User: A glutamate on a helix near the C-terminus stands out at a site on this histidine kinase from Megasphaera. How does my nanobody meet it?

Target, possibly a single domain: MNTKAEKFKAYIDKVDPKAFTVNEMKDDERHSVAFQSGIEVKGQRLPFLVLIDDSIYVMLRIFVATGVVNDGNKAAIYDFINQGNKEYKVFKFYISDNGDIVLDICLPATDDAFDPQLVDAMIRQVAYPYLNDNLTSILEKV

Starting nanobody: DVQLQASGGGSVQAGGSLRLSCVASQNISSFLVMGWYRQVPGSQRERVALIYDDKTKYAGSVEGRFTISRDNAKNSIYLQMNNLKPEDSAVYYCRAVNGRVYWGQGTQVTVSS

Modelled complex:
């Protein structure tokens, strides 16, 4: 397990050991570890990952909706998520090739600079309030 | 895993009324957006009505004549269609959204002159 993933695992084992399912990606070039969980928003559980590898990037990935984007709705969805990208410094809000609406938050950190509490803060203080205010507006455009 | 069953279609004279029902196999409080769509052969499905939070939206062609409602206790949404016109003839589909999109089977509405 890479150094940042070990730090994050030690953090979650201390504060909430059942919060994540941990998956080490065997034979991956960057020794990736996926921490799988969900975010409860307006009675919906949105799938959520913390992706940690050997790079200086820690990626928080939220699947806002899966398989929902098509030619008929993508223009309205692009306009809405573009406003989110403009408003929030850390957002990479996009539509995947599979038609998923995905909200990524990237935290650059070296091994020594990595703070697992910052991951928690991005989820609880940035992603959750945004989604709580905006999820229904996104889904009505689907 | 989610089943939506639409019913209440039929044949009616112009000016008449119909009420469509859509029953979900799971608690509809888990769907943030629900609605009714319609389709005539050879055309794309068009949005007729949406219900989400405490809001409703309607296509301009049906506003004032159609009313969408939700009854969480019965796991159902409804479409009350009044003053029906021949151009309202279509297959009507209910739809629910909770991070994925679920469609019901259609129910045929036929309005004769």
């Amino acid at each position: 397990m890479n150094t940042k993933a070990e730090k994050f695992k030690a953090y979650i084992d201390k504060v909430d050991p059942k919060a994540f399912t941990v998956n080490e990606m065997k034979d991956d070039e960057r020794h990736s570890v996926a921490f799988q969980s969900g975010i409860e928003v307006k009675g919906q559980r949105l799938p959520f990952l913390v992706l940690i590898d050997d790079s200086i990037y820690v990626m928080l990935r939220i699947f806002v909706a899966t398989g929902v984007v098509n030619d008929g709705n993508k223009a309205a969805i692009y306009d809405f998520i573009n406003q989110g990208n403009k408003e929030y410094k850390v957002f990479k809000f996009y539509i995947s090739d599979n038609g998923d609406i995905v909200l990524d938050i990237c935290l650059p950190a070296t091994d020594d600079a990595f703070d697992p509490q910052l991951v928690d803060a991005m989820i609880r203080q940035v992603a959750y309030p945004y989604l709580n205010d905006n999820l229904t507006s996104i889904l009505e455009k689907v | 895993d989610v089943q939506l069953q639409a019913s209440g279609g039929g044949s009616v004279q112009a000016g008449g009324s119909l009420r469509l029902s859509c029953v979900a196999s799971q608690n509809i409080s888990s769907f943030l957006v629900m609605g009714w769509y319609r389709q005539v052969p050879g055309s794309q499905r068009e949005r007729v009505a949406l219900i989400y939070d405490d809001k409703t939206k309607y296509a301009g062609s049906v506003e004032g004549r159609f009313t969408i409602s939700r009854d969480n206790a019965k796991n159902s949404i409804y479409l009350q269609m009044n003053n029906l016109k021949p151009e309202d003839s279509a297959v009507y589909y209910c739809r629910a959204v909770n991070g994925r999109v679920y469609w019901g089977q259609g129910t045929q509405v036929t309005v004769s002159s």

Expert: All structures and binding effects here are computed, with no experimental measurement behind them. Numbering runs sequentially along each chain, without an antibody scheme.

That glutamate, target E140, forms a salt bridge with binder K57 and touches binder V33 and Y52. Beside it, target L139 lies against binder L32, V33 and V97.

User: Would you expect Y52R+D53A to loosen this binder's hold on the target?

Expert: Yes, the predicted hold loosens greatly. In CDR2, Y52 rests against target T136 and E140, while D53 forms a salt bridge with target K42. The variant has no reliable placement, so its contacts are unknown. Extra positive charge near K42 may be unfavorable.

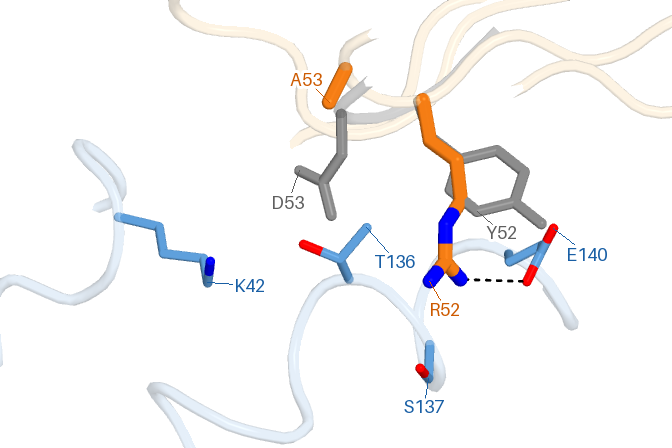
Y52R+D53A, with old side chains gray, new ones orange, and target K42, T136 and E140 blue. Here and below, any dashes link polar atoms that lie close in one sampled model; the description keeps to bonds found in a majority of the models.

User: What happens to affinity when L32R is introduced?

Expert: Predicted affinity falls sharply. L32 in CDR1 nestles among target K42, Q44, L135 and L139, and with arginine no convincing complex emerges. A positive charge probably sits badly between leucines and a lysine.

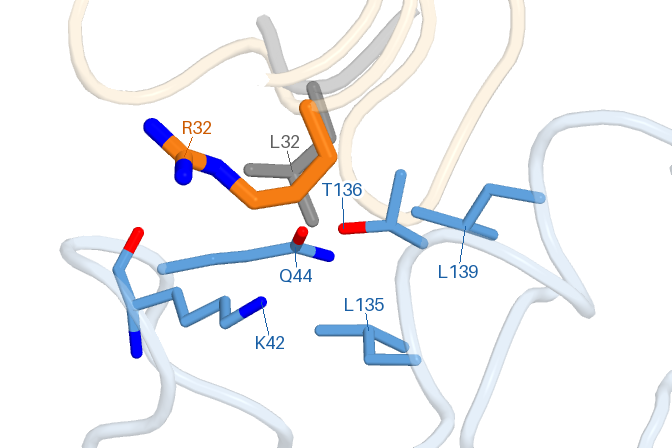
L32R beside target K42, Q44, L135 and L139.

User: Would swapping the parent sequence for the V33L variant improve our hit?

Expert: No, it is a large predicted setback. Either CDR1 side chain touches target L139 and E140, and binder Y52 even gains a hydrogen bond to E140. The contacts do not explain the loss.

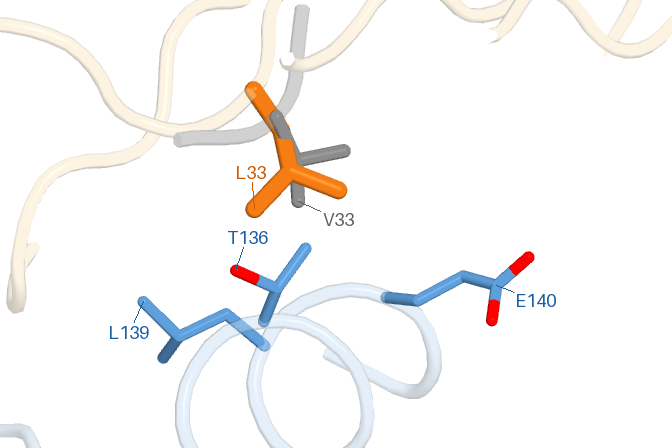
V33L with target T136, L139 and E140.

User: Would you expect G99Q to loosen the hold?

Expert: No, the modelled hold tightens, and G99Q enters the parent sequence. Glycine in CDR3 offers only a backbone hydrogen bond to target T66. Glutamine keeps it, lies against target L46 and P47, and hydrogen bonds to the backbone of target F63. Its length and amide tip appear to reach surface that glycine leaves unused.

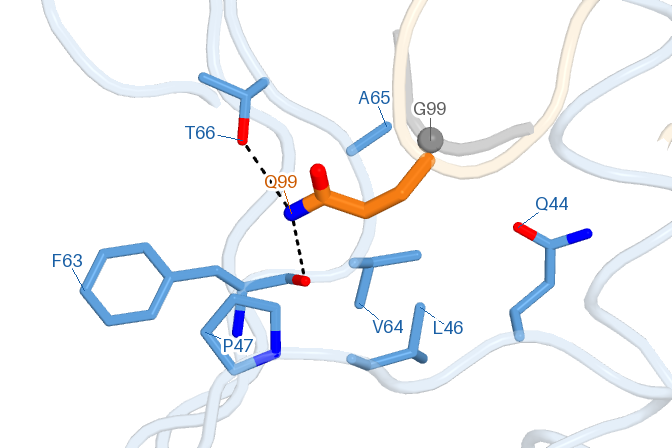
G99Q with target L46, P47, F63 and T66.

User: What happens to affinity with V33K+Y52R+N98R?

Expert: Computed affinity drops steeply. In the parent sequence, V33 and Y52 cover the target helix around E140, and N98 touches target Q44. The variant cannot be placed with confidence. Three added positive charges may be too many, but no single change can be blamed.

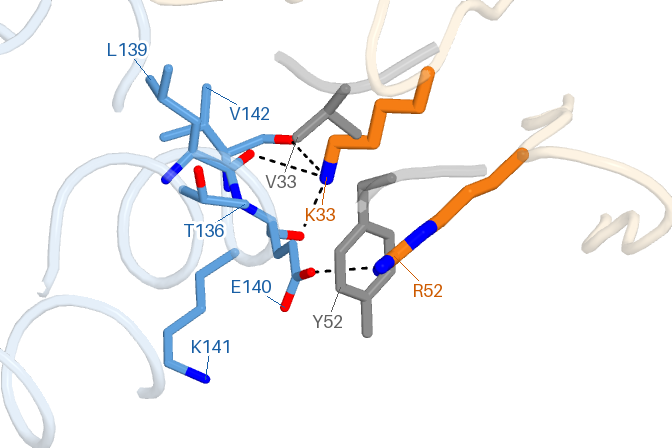
V33K+Y52R near target T136, L139 and E140.

User: Would replacing the parent sequence with the Y52S variant be an improvement?

Expert: No, it is predicted to be a lateral move, so tyrosine stays. Serine gives up the ring's contact with target T136 but still touches target E140 and hydrogen bonds to it. The loss and gain plausibly cancel.

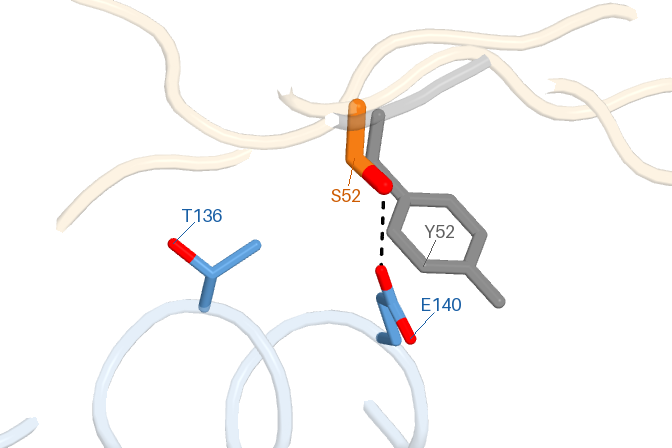
Y52S with target T136 and E140.

User: Should V33H+N98T+Q99Y loosen the binder's grip?

Expert: Yes, the predicted grip is far weaker, with no dependable bound arrangement. The changes affect V33 against target L139 and E140, N98 against target Q44, and Q99 at the backbone of target F63. Losing the glutamine amide or crowding the helix could each contribute.

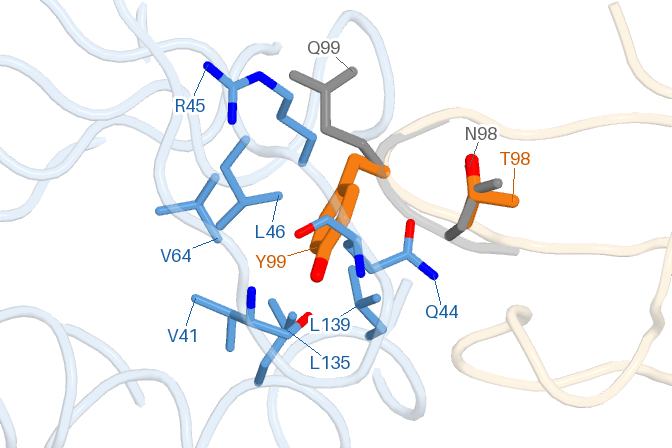
Q99Y+N98T, overlaid on the parent sequence's pose, near target Q44, L46 and V64.

User: How does affinity respond to L32M+V33F?

Expert: Predicted affinity falls. Methionine keeps leucine's partners and adds target T136, while phenylalanine still meets target L139 and E140. However, binder Y52 loses target T136 and E140, and binder V97 loses L139. The bulkier pair may push its neighbors off the helix.

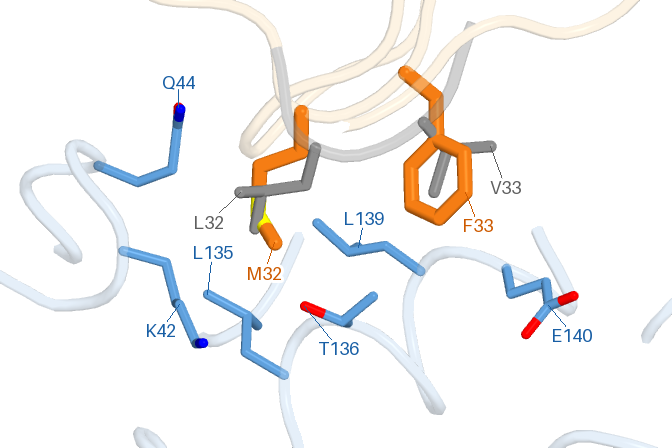
L32M+V33F with target K42, T136, L139 and E140.

User: Would the Y52N+D53S variant improve on the parent sequence?

Expert: No, it is a computed setback. Asparagine keeps contact with target T136 and hydrogen bonds to target E140, which binder L50 now also touches. S53, though, makes no lasting contact where aspartate pairs with target K42. That lost salt bridge may outweigh the gains.

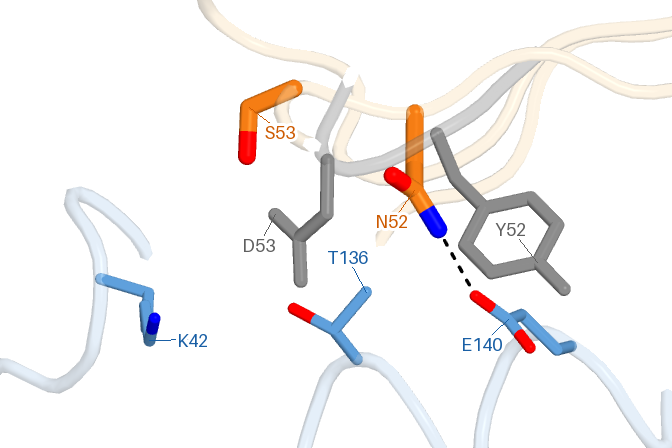
Y52N+D53S with target K42, T136 and E140.

User: Would you expect V97Y+Q99V to loosen the hold?

Expert: Yes, it is predicted to loosen severely, and the variant's position on the target is uncertain. V97 normally sits against target L139, where tyrosine may be too large. Valine at 99 also cannot supply glutamine's side-chain hydrogen bond to target F63.

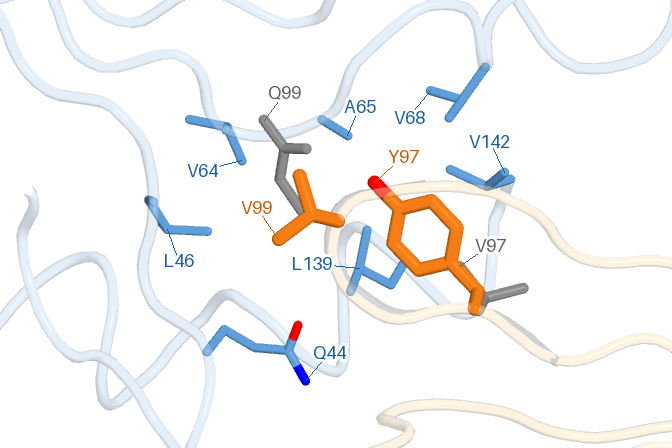
Q99V+V97Y, overlaid on the parent sequence's pose, near target L46, V64 and L139.

User: What happens to affinity when S30A+Y52S+K55S is introduced?

Expert: Modelled affinity rises, and all three join the parent sequence. A30 keeps serine's backbone hydrogen bond to target Q44. S52 trades target T136 for a hydrogen bond to target E140, and S55 adds another where lysine has no stable contact. Binder L50 also meets E140, although binder D54 brings a like charge close.

Since Y52S alone is about neutral, the gain seems to need at least one companion change, perhaps because two small hydroxyls can share the carboxylate.

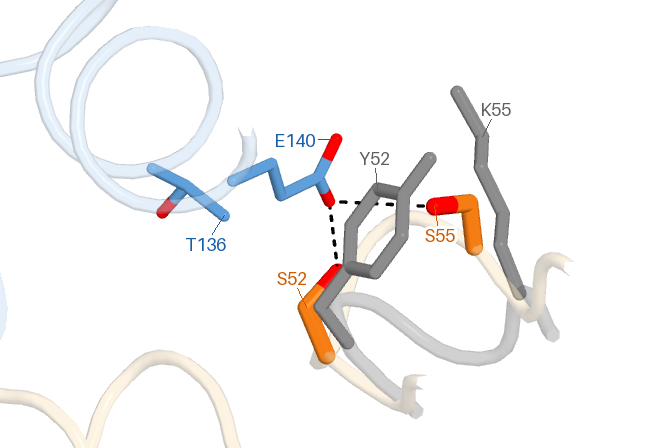
Y52S+K55S with target T136 and E140.

User: Would swapping the parent sequence for the M34L+V101I variant improve our hit?

Expert: Yes, it is a predicted improvement, and both changes carry forward. V101 in CDR3 touches target V68, and isoleucine extends to target V142 as well. That added hydrophobic contact is a plausible cause. Binder position 34 makes no persistent target contact either way, though it could help indirectly.

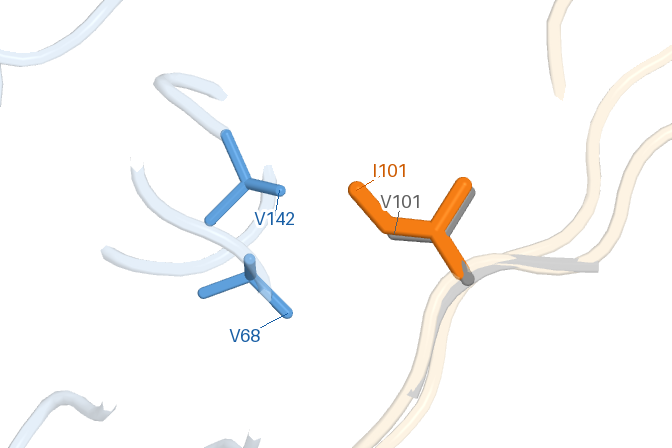
V101I with target V68 and V142.

User: Is L50V+R100S+I101G likely to loosen the hold?

Expert: Yes, the computed hold loosens. V50 only grazes target E140, and G101 merely brushes target T66 and V68, giving up isoleucine's packing. S100 hydrogen bonds to T66, which arginine hardly reaches, and binder Y37 and R47 gain bonds to the target's C-terminal backbone. These polar gains apparently cannot replace the lost packing.

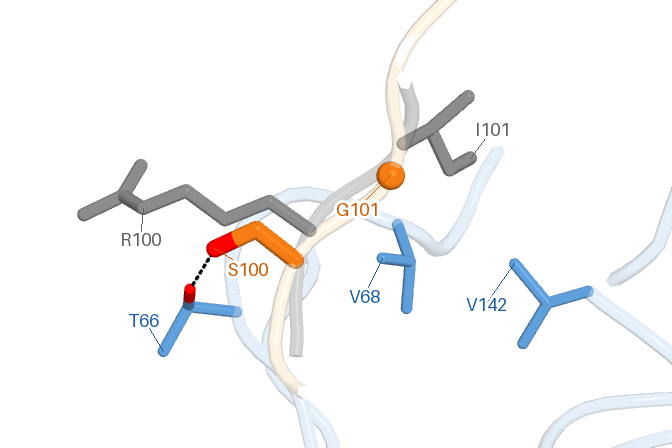
I101G+R100S with target T66, V68 and V142.

User: What does V33T+S52D do to affinity?

Expert: Predicted affinity falls a long way, and no trustworthy complex forms. Aspartate replaces a serine that hydrogen bonds to target E140, so it may repel the glutamate. Threonine adds polarity where valine meets target L139. Their effects cannot be separated.

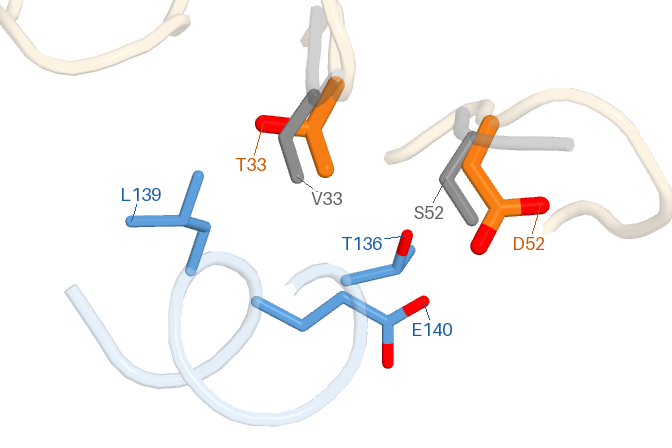
V33T+S52D near target T136, L139 and E140.

User: Would moving to the L32Y variant improve our hit?

Expert: No, it is a modelled setback. Tyrosine retains leucine's contacts with target Q44, L135 and L139 and hydrogen bonds to the backbone of target V41, but loses target K42. The ring may fit this space less well than leucine.

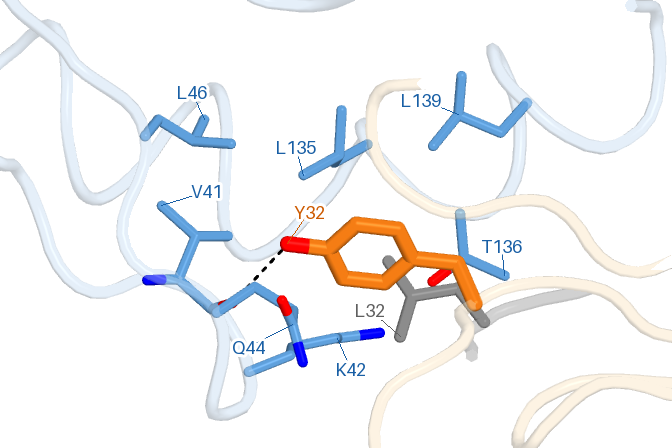
L32Y with target V41, K42, Q44, L135 and L139.

User: Which design comes out best, and what does this target want?

Expert: The best carries S30A+M34L+Y52S+K55S+G99Q+V101I and is predicted to bind far better than the start.

Its sequence: DVQLQASGGGSVQAGGSLRLSCVASQNISAFLVLGWYRQVPGSQRERVALISDDSTKYAGSVEGRFTISRDNAKNSIYLQMNNLKPEDSAVYYCRAVNQRIYWGQGTQVTVSS

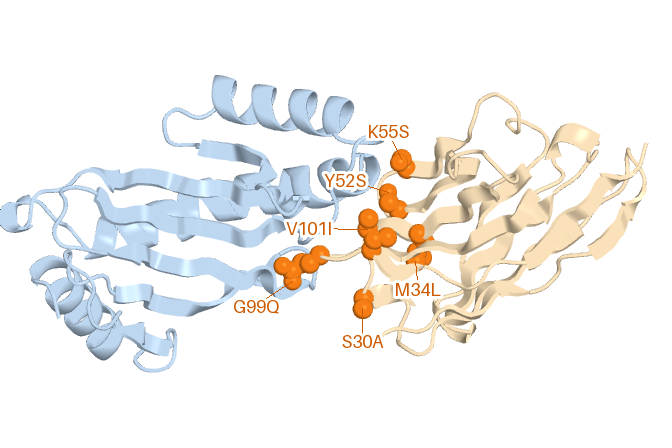
The final complex, with the target pale blue, the binder pale orange and changed side chains as orange spheres.

The predictions favor compact aliphatic side chains around target L139, supplied by binder L32, V33 and V97. Around target E140 they favor hydrogen bond donors, with binder S52 and S55 joining the K57 salt bridge. In CDR3, they favor glutamine at 99 to reach the backbone of target F63 and, alongside M34L, isoleucine at 101 against target V68 and V142. Binder R47 and R95 anchor the backbone of target E140 and V142.

They argue against enlarging or charging binder positions 32 and 33, where every variant fares worse. More tentatively, because the changes come in groups, they also argue against a charge at 52, a ring at 97, replacing Q99 or removing the side chain at 101.